The target is holo-[acyl-carrier-protein] synthase.

Target sequence: MICGVGIDIIELNRMEALIERNERFIERILTENEQRKFQRLSANRKVEYIAGRFAAKEAFAKAVGTGIGKVSFKDIEIINNDYGAPNMKVKGYNDNVIHLSISHSKTYAVANVVLETRE

Starting nanobody, numbered sequentially along the chain: EVQLVESGGGVVQPGRSLRLSCAASGFTIEDEIMHWVRQAPGKGLEWIGQIMFLGYTHYNPSLKSLVTISRDDSTNTLYLQMNSLRAEDTAIYYCARQNDGVSGVYFDYWGKGTLVTVSS

Computed backbone of the complex, before any changes:
Amino acid sequence: MICGVGIDIIELNRMEALIERNERFIERILTENEQRKFQRLSANRKVEYIAGRFAAKEAFAKAVGTGIGKVSFKDIEIINNDYGAPNMKVKGYNDNVIHLSISHSKTYAVANVVLETRE
Amino acid sequence: EVQLVESGGGVVQPGRSLRLSCAASGFTIEDEIMHWVRQAPGKGLEWIGQIMFLGYTHYNPSLKSLVTISRDDSTNTLYLQMNSLRAEDTAIYYCARQNDGVSGVYFDYWGKGTLVTVSS
């Protein structure tokens, strides 16, 4: 049963400016595994990556409603499966099915999260 | 030196609104995750909400319809707007800065608090 839906959209230019001025942003939003992938990307791909991951984590927060509370963004990890599709894991949500989609344009990153309870 | 100074508390009648301020110095508030927390007499701390990068906010679900967190990056000031105040909203209100350490998330700096008393 679907218990939440969230969507978020972020301008890549705003993300680029943020990561240039705030070195701690990356370490505060990304897990260790996500940071390792981030560091290996080209400059342009870095902006797309962090924007997509941040949008996805915000979309999850919206899908929970305003009840996410003290869940840290480092408790949310997005890893690609063998087919390259992003898969979200969240500490404390093992009993939920989390559907995630991330898209980019030249200007925006968008993420959608559908949260289901297992029956 | 990092400092957080809350203000705007006082005695208000039930049903009224109140805006609290938190003046930050020693760091750029836009670059941090900032929180409001309160403590009613004889009770533990209750998380109200947070504001973070790019202006995103998250709230305690029980308070979401009653509060709004905002900030003014040009004055380095955090705000808490509270509406339809009730006697149970009587508390000391604190702003706090989040830090992310190896051991997890905690608040590394707190203000001294501002007292709000809701009384008829």

All structures and binding outcomes here are computed rather than measured.

Problem: The binder's Tyr59, in CDR2, only grazes target Thr66. Is a colleague correct that Tyr59→Phe gives poorer predicted binding than the starting design?

Solution: No, predicted binding is comparable, and the starting design remains the current lead. Phe59 makes no lasting contact, suggesting that the hydroxyl contributes little.

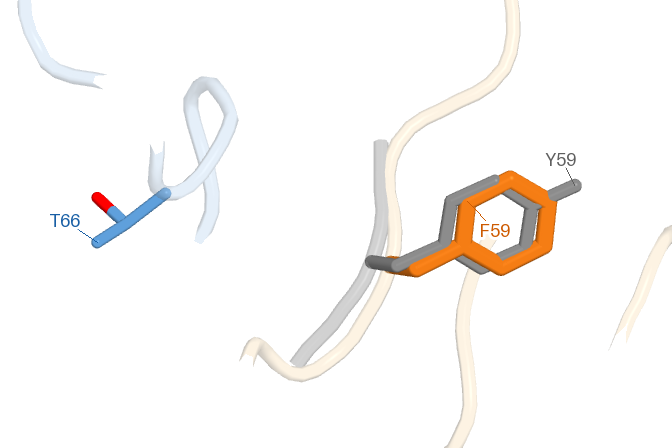
Tyr59→Phe is shown with the old side chain in gray, the new one in orange and target Thr66 in blue. Here and below, any dashes link polar atoms that lie close in one sampled model; the description keeps to bonds found in a majority of the models.

Problem: The binder's Ser103, in CDR3, has no stable contact with the target. Does Ser103→Pro strengthen or weaken the modelled complex?

Solution: It is predicted to strengthen it, and this design becomes the current lead. Pro103 rests against target Lys74. Binder Asp31 and Gly104 gain backbone hydrogen bonds to target Arg28 and Ser72 respectively, and binder Ile33 meets target Phe73, though binder Phe53 leaves target Leu18. Proline restricts the backbone and may hold the loop in a favorable shape.

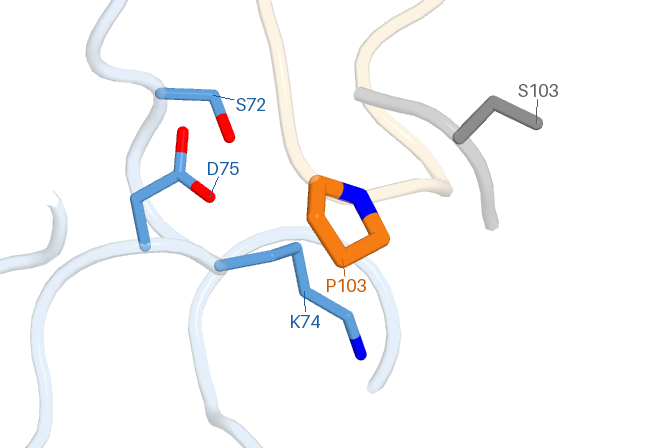
Ser103→Pro is shown near target Ser72, Lys74 and Asp75, with the old binder overlaid on the new pose.

Problem: The binder's Phe53, in CDR2, nestles against target Phe25, Arg28 and Ile29. Does Phe53→Pro bring about stronger predicted binding than the current lead's?

Solution: No, predicted binding weakens sharply, and no reliable pose emerges. Proline probably cannot fill the aromatic ring's space, and it may distort the loop.

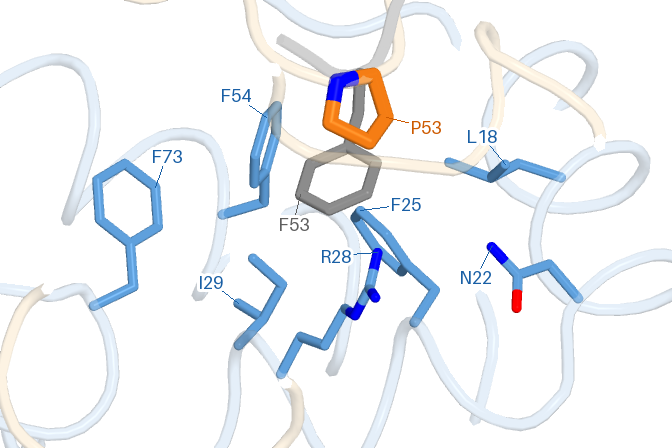
Phe53→Pro is shown with target residues including Phe25, Arg28 and Ile29.

Problem: The binder's Gln50, in CDR2, lies against target Ile68. What consequence does Gln50→Trp have for predicted binding?

Solution: Predicted binding becomes much weaker, and the binder cannot be placed with confidence. The bulky indole may not fit where the slimmer glutamine does.

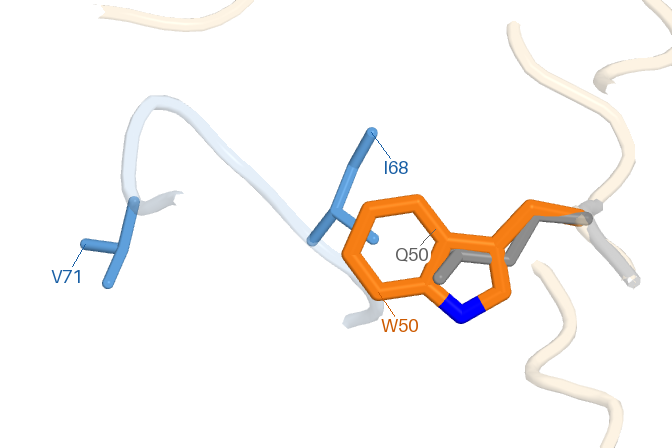
Gln50→Trp is overlaid on the earlier pose, near target Ile68 and Val71.

Problem: The binder's Tyr56, in CDR2, contacts target Asp8, Phe54 and Glu58 and hydrogen-bonds to that aspartate. After Tyr56→Phe, does predicted binding go down?

Solution: Yes, it is predicted to fall. The ring keeps its neighbors and adds target Ile10, but the hydrogen bond disappears. Elsewhere, CDR2 gains packing, while binder Pro61, Pro103 and Gly104 lose contacts. The extra packing apparently cannot replace the hydroxyl's bond to the carboxylate.

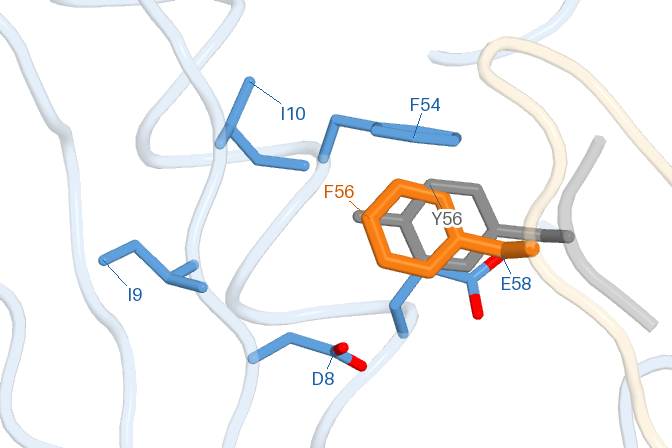
Tyr56→Phe is shown with target Asp8, Ile9, Ile10, Phe54 and Glu58.

Problem: The binder's Leu54, in CDR2, sits against target Ile10, Arg14 and Leu18, with a backbone hydrogen bond to the arginine. Would Leu54→Asp be expected to disrupt binding?

Solution: Yes, predicted binding is severely disrupted, leaving no trustworthy pose. Despite the nearby arginine, burying a charge in this largely nonpolar patch probably costs too much.

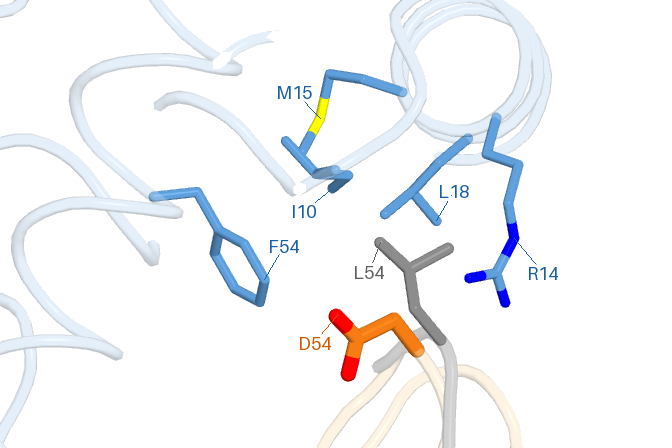
Leu54→Asp is overlaid on the earlier pose, among target residues including Ile10, Arg14 and Leu18.

Problem: The binder's Glu32, in CDR1, forms a salt bridge with target Arg28. A colleague expects Glu32→Gln to bind more poorly than the current lead. Does the prediction agree?

Solution: Yes, predicted binding is poorer. Gln32 only brushes the arginine. Since glutamine is similar in size, the lost negative charge is the likely cause.

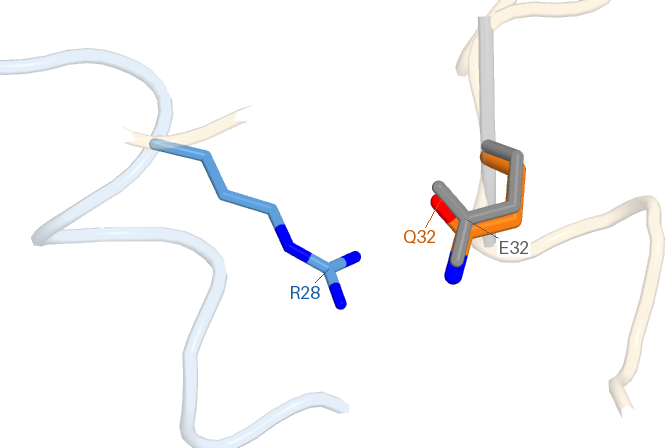
Glu32→Gln is shown beside target Arg28.

Problem: The binder's Ile33, in CDR1, leans on target Phe73. Does Ile33→Trp strengthen or weaken the modelled complex?

Solution: It greatly weakens the modelled complex, whose arrangement becomes uncertain. Tryptophan is also hydrophobic, so its size and shape are the likelier obstacles.

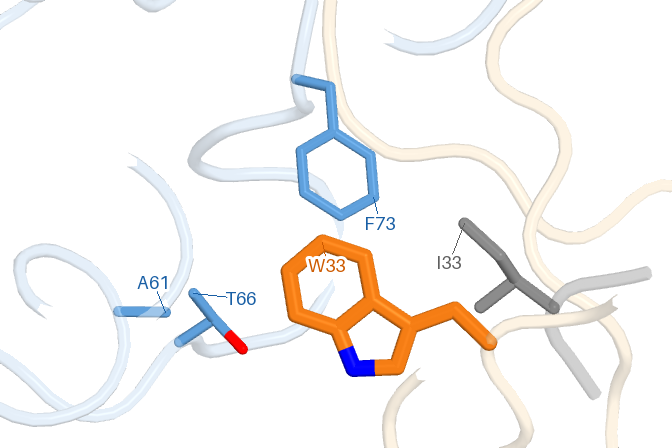
Ile33→Trp is shown with target Ala61, Thr66 and Phe73.

Problem: The binder's Pro103, in CDR3, rests against target Lys74. Does Pro103→Arg bring about stronger predicted binding?

Solution: No, predicted binding weakens. Arg103 finds no steady partner, binder Gly104 loses its backbone hydrogen bonds to target Ser72 and Asp75, and binder Phe53 leaves target Arg28. Binder Tyr56 gains a hydrogen bond to the backbone of target Ile9, but losing proline's restraint on the loop seems to matter more.

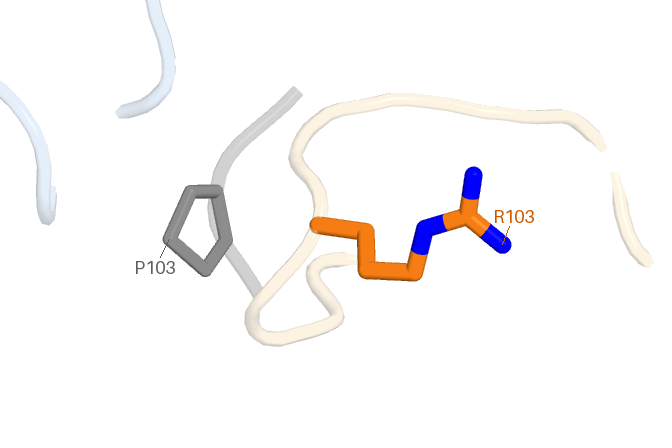
Pro103→Arg is shown with the old binder overlaid on the new pose and no target residue close enough to draw.

Problem: The binder's Gly104, in CDR3, makes backbone hydrogen bonds to target Ser72 and Asp75. What does Gly104→Asn do to predicted binding?

Solution: Predicted binding becomes weaker. Asn104 has no lasting contact, and CDR1 and CDR2 trade some contacts for others. Having no side chain may let glycine bring the backbone close enough to bond.

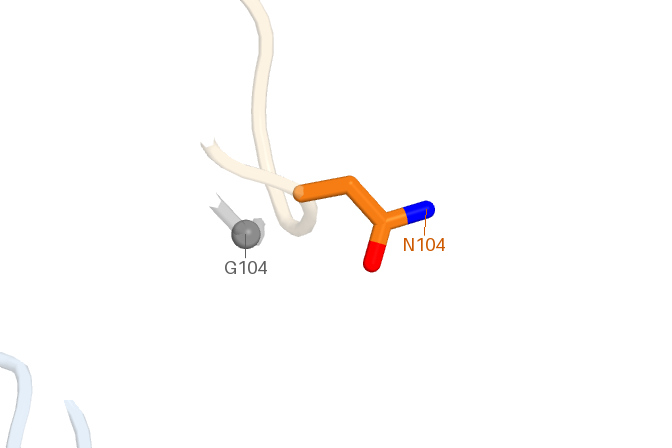
Gly104→Asn is shown with the old binder overlaid on the new pose and no target residue within drawing range.

Problem: The binder's Gly101, in CDR3, only skims target Lys74. After Gly101→Leu, does predicted binding go down?

Solution: No, it is predicted to rise, and this design, which retains Pro103, becomes the current lead. Leu101 lies against target Arg24, Glu27 and Arg28, while binder Trp47 and Phe53 gain packing. Long charged side chains have nonpolar stems, which probably offer leucine a useful surface.

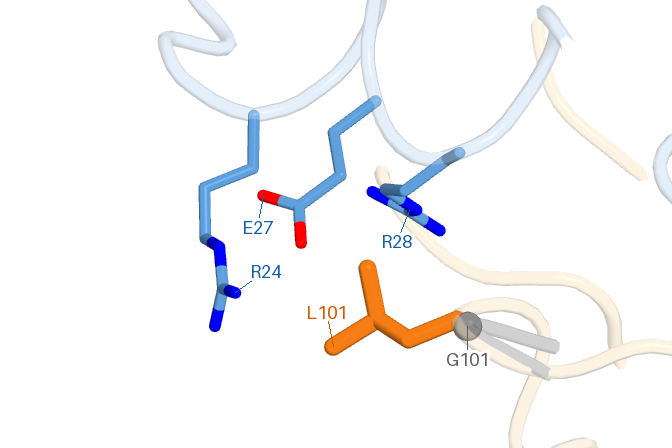
Gly101→Leu is shown with target Arg24, Glu27 and Arg28.

Problem: The binder's Asp100, in CDR3, lies against target Arg28 and forms a salt bridge with it. Would Asp100→Ser be expected to disrupt binding?

Solution: No, it enhances predicted binding and joins Leu101 and Pro103 in the current lead. Ser100 still touches the arginine and hydrogen-bonds to it, although binder Asp31 loses its backbone bond there and binder Phe53 leaves target Leu18. The contacts do not readily explain the gain. With binder Glu32 already pairing with that arginine, a neutral partner may be cheaper to bury.

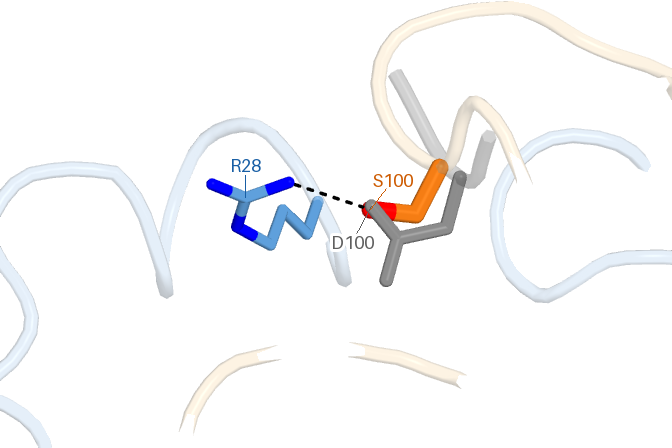
Asp100→Ser is shown beside target Arg28.

Problem: The binder's Ile33, in CDR1, contacts target Phe73. A colleague expects Ile33→Arg to bind more poorly than the current lead. Is that so?

Solution: Yes, predicted binding is far poorer, with no dependable pose. Like tryptophan, arginine may be too large here, and it also brings charge to a nonpolar contact.

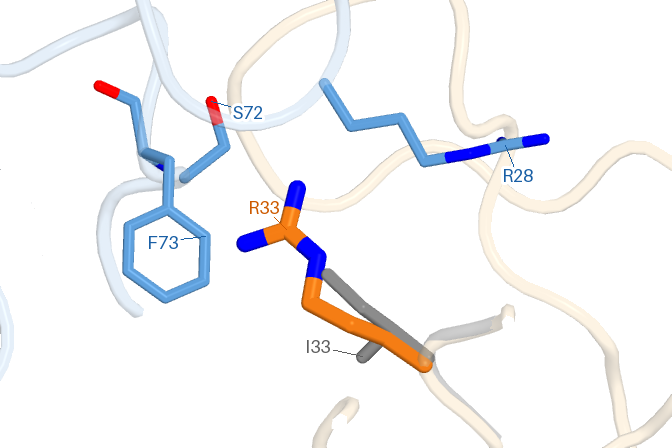
Ile33→Arg is overlaid on the earlier pose, near target Arg28, Ser72 and Phe73.

Problem: The binder's Tyr59, in CDR2, lightly brushes target Thr66. Does Tyr59→Trp strengthen or weaken the modelled complex?

Solution: Neither; predicted binding is about the same, and the current lead stands. Trp59 also just grazes the threonine, suggesting a peripheral position where the choice of aromatic ring matters little.

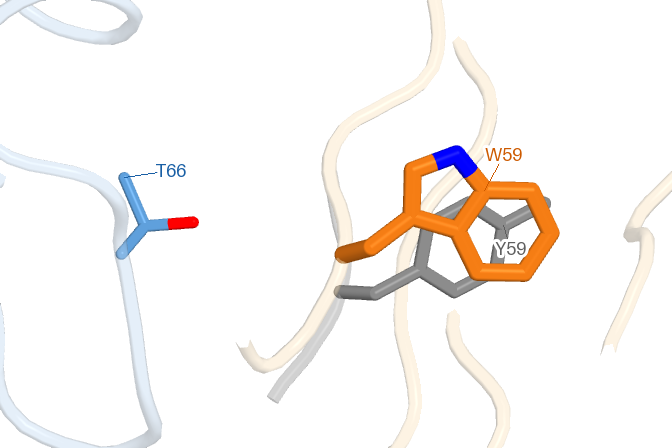
Tyr59→Trp is shown beside target Thr66.

Problem: The backbone of the binder's Gly104, in CDR3, hydrogen-bonds to target Ser72 and Asp75. Does Gly104→Asp bring about stronger predicted binding?

Solution: No, predicted binding weakens greatly. Asp104 forms a salt bridge with target Lys91, and binder Tyr56 bonds to the backbone of target Ile9, but glycine's bonds vanish and the new carboxylate sits near target Asp75. Repulsion probably compounds the cost of adding a side chain, seen with asparagine.

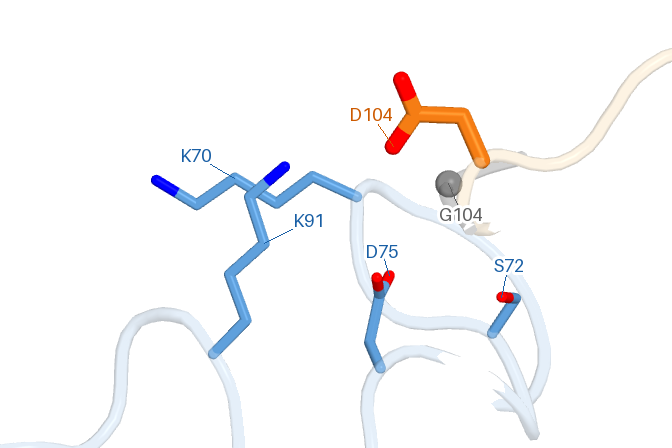
Gly104→Asp is shown with target Lys70, Ser72, Asp75 and Lys91.

Problem: In the current lead, CDR2's Tyr56 hydrogen-bonds to target Asp8 and lies against target Asp8, Phe54 and Glu58. What consequence does Tyr56→Phe have for predicted binding in this background?

Solution: Predicted binding again becomes weaker. Phe56 keeps the packing and adds target Ile10, but cannot form the hydrogen bond. No other contacts change this time, which strengthens the case that the hydroxyl matters.

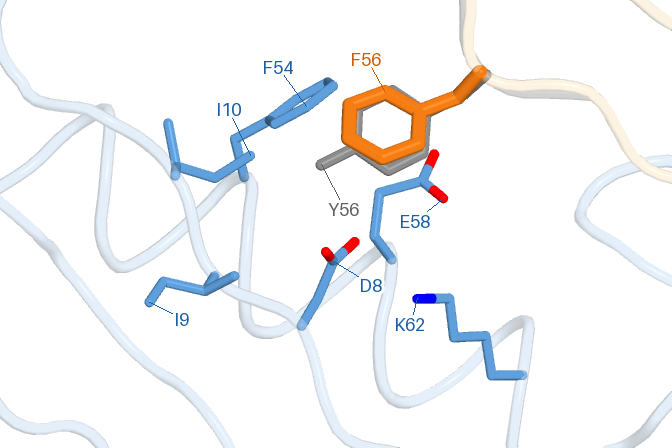
Tyr56→Phe is shown with target residues including Asp8, Phe54, Glu58 and Lys62.

Problem: The binder's Asp31, in CDR1, forms a salt bridge with target Arg21 and meets target Asn22 through packing and a backbone hydrogen bond. After Asp31→Glu, does predicted binding go down?

Solution: No, predicted binding stays about level, and the current lead is kept. Glu31 retains only the packing against the asparagine. The contacts leave this tolerance unexplained, though the lost interactions may simply be worth little.

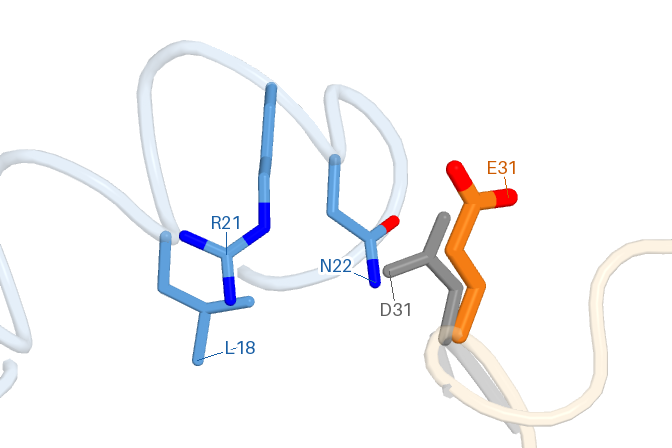
Asp31→Glu is shown with target Leu18, Arg21 and Asn22.

Problem: The binder's Val105, in CDR3, sits against target Val71 and Ser72. Would Val105→Leu be expected to disrupt binding?

Solution: Yes, predicted binding suffers. Leu105 contacts target Lys70 instead, suggesting that the shorter valine fits this target loop better.

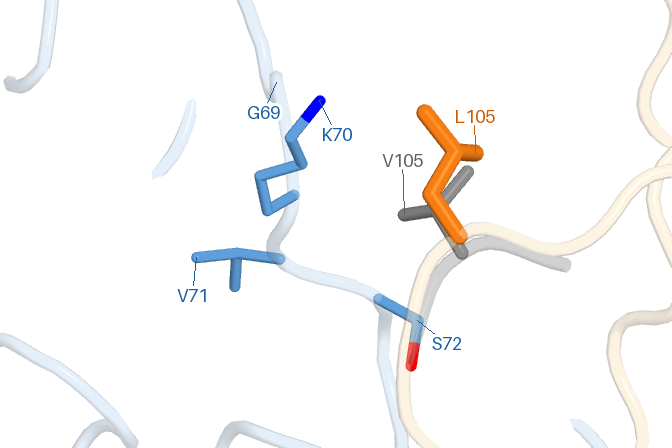
Val105→Leu is shown with target Gly69, Lys70, Val71 and Ser72.

Problem: The binder's Pro103, in CDR3, touches target Lys74. Is a colleague correct to expect Pro103→Thr to bind more poorly than the current lead?

Solution: Yes, predicted binding is far poorer, and no convincing pose is found. Serine, arginine and threonine all trail proline, which points to its ring shaping the loop, though the size of threonine's penalty is unexplained.

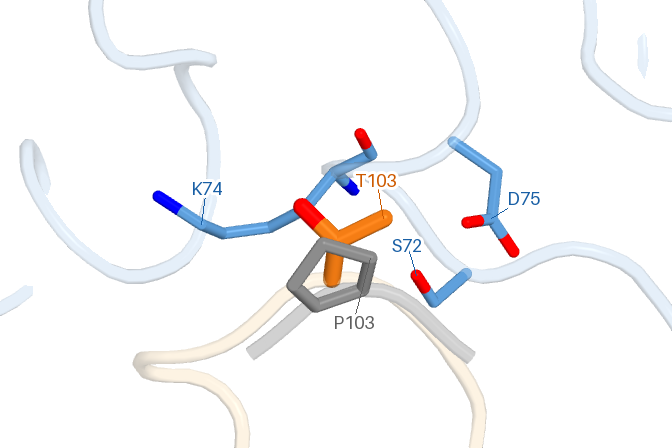
Pro103→Thr is overlaid on the earlier pose, near target Ser72, Lys74 and Asp75.

The best design overall carries the mutations Asp100→Ser, Gly101→Leu and Ser103→Pro. Its predicted binding is far better than the starting design's, and its interface is modelled with moderate confidence.

Final sequence: EVQLVESGGGVVQPGRSLRLSCAASGFTIEDEIMHWVRQAPGKGLEWIGQIMFLGYTHYNPSLKSLVTISRDDSTNTLYLQMNSLRAEDTAIYYCARQNSLVPGVYFDYWGKGTLVTVSS

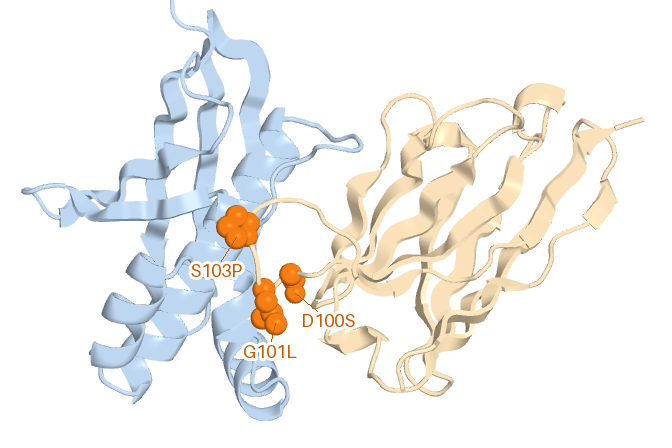
The final complex is shown with the target in pale blue, the binder in pale orange and the mutated side chains as orange spheres.

Against this target, the predictions favor a hydrophobic center: binder Phe53 against target Phe25, Arg28, Ile29 and Phe73, binder Leu54 against target Ile10, Arg14, Leu18 and Phe54, and a compact binder Ile33 against target Phe73. Around it, they favor a hydroxyl on binder Tyr56 for target Asp8 and a negative charge at binder position 32 for target Arg28.

In the binder's CDR3, they favor a small, neutral hydrogen-bonding residue at 100, leucine at 101, proline at 103, glycine at 104 and valine at 105. Binder position 59 tolerates other aromatic rings, and 31 accepts either acidic residue. The predictions argue against extra bulk at binder positions 33 and 50, proline at 53, and negative charge at 54 or 104, where it would face a nonpolar patch or target Asp75 respectively.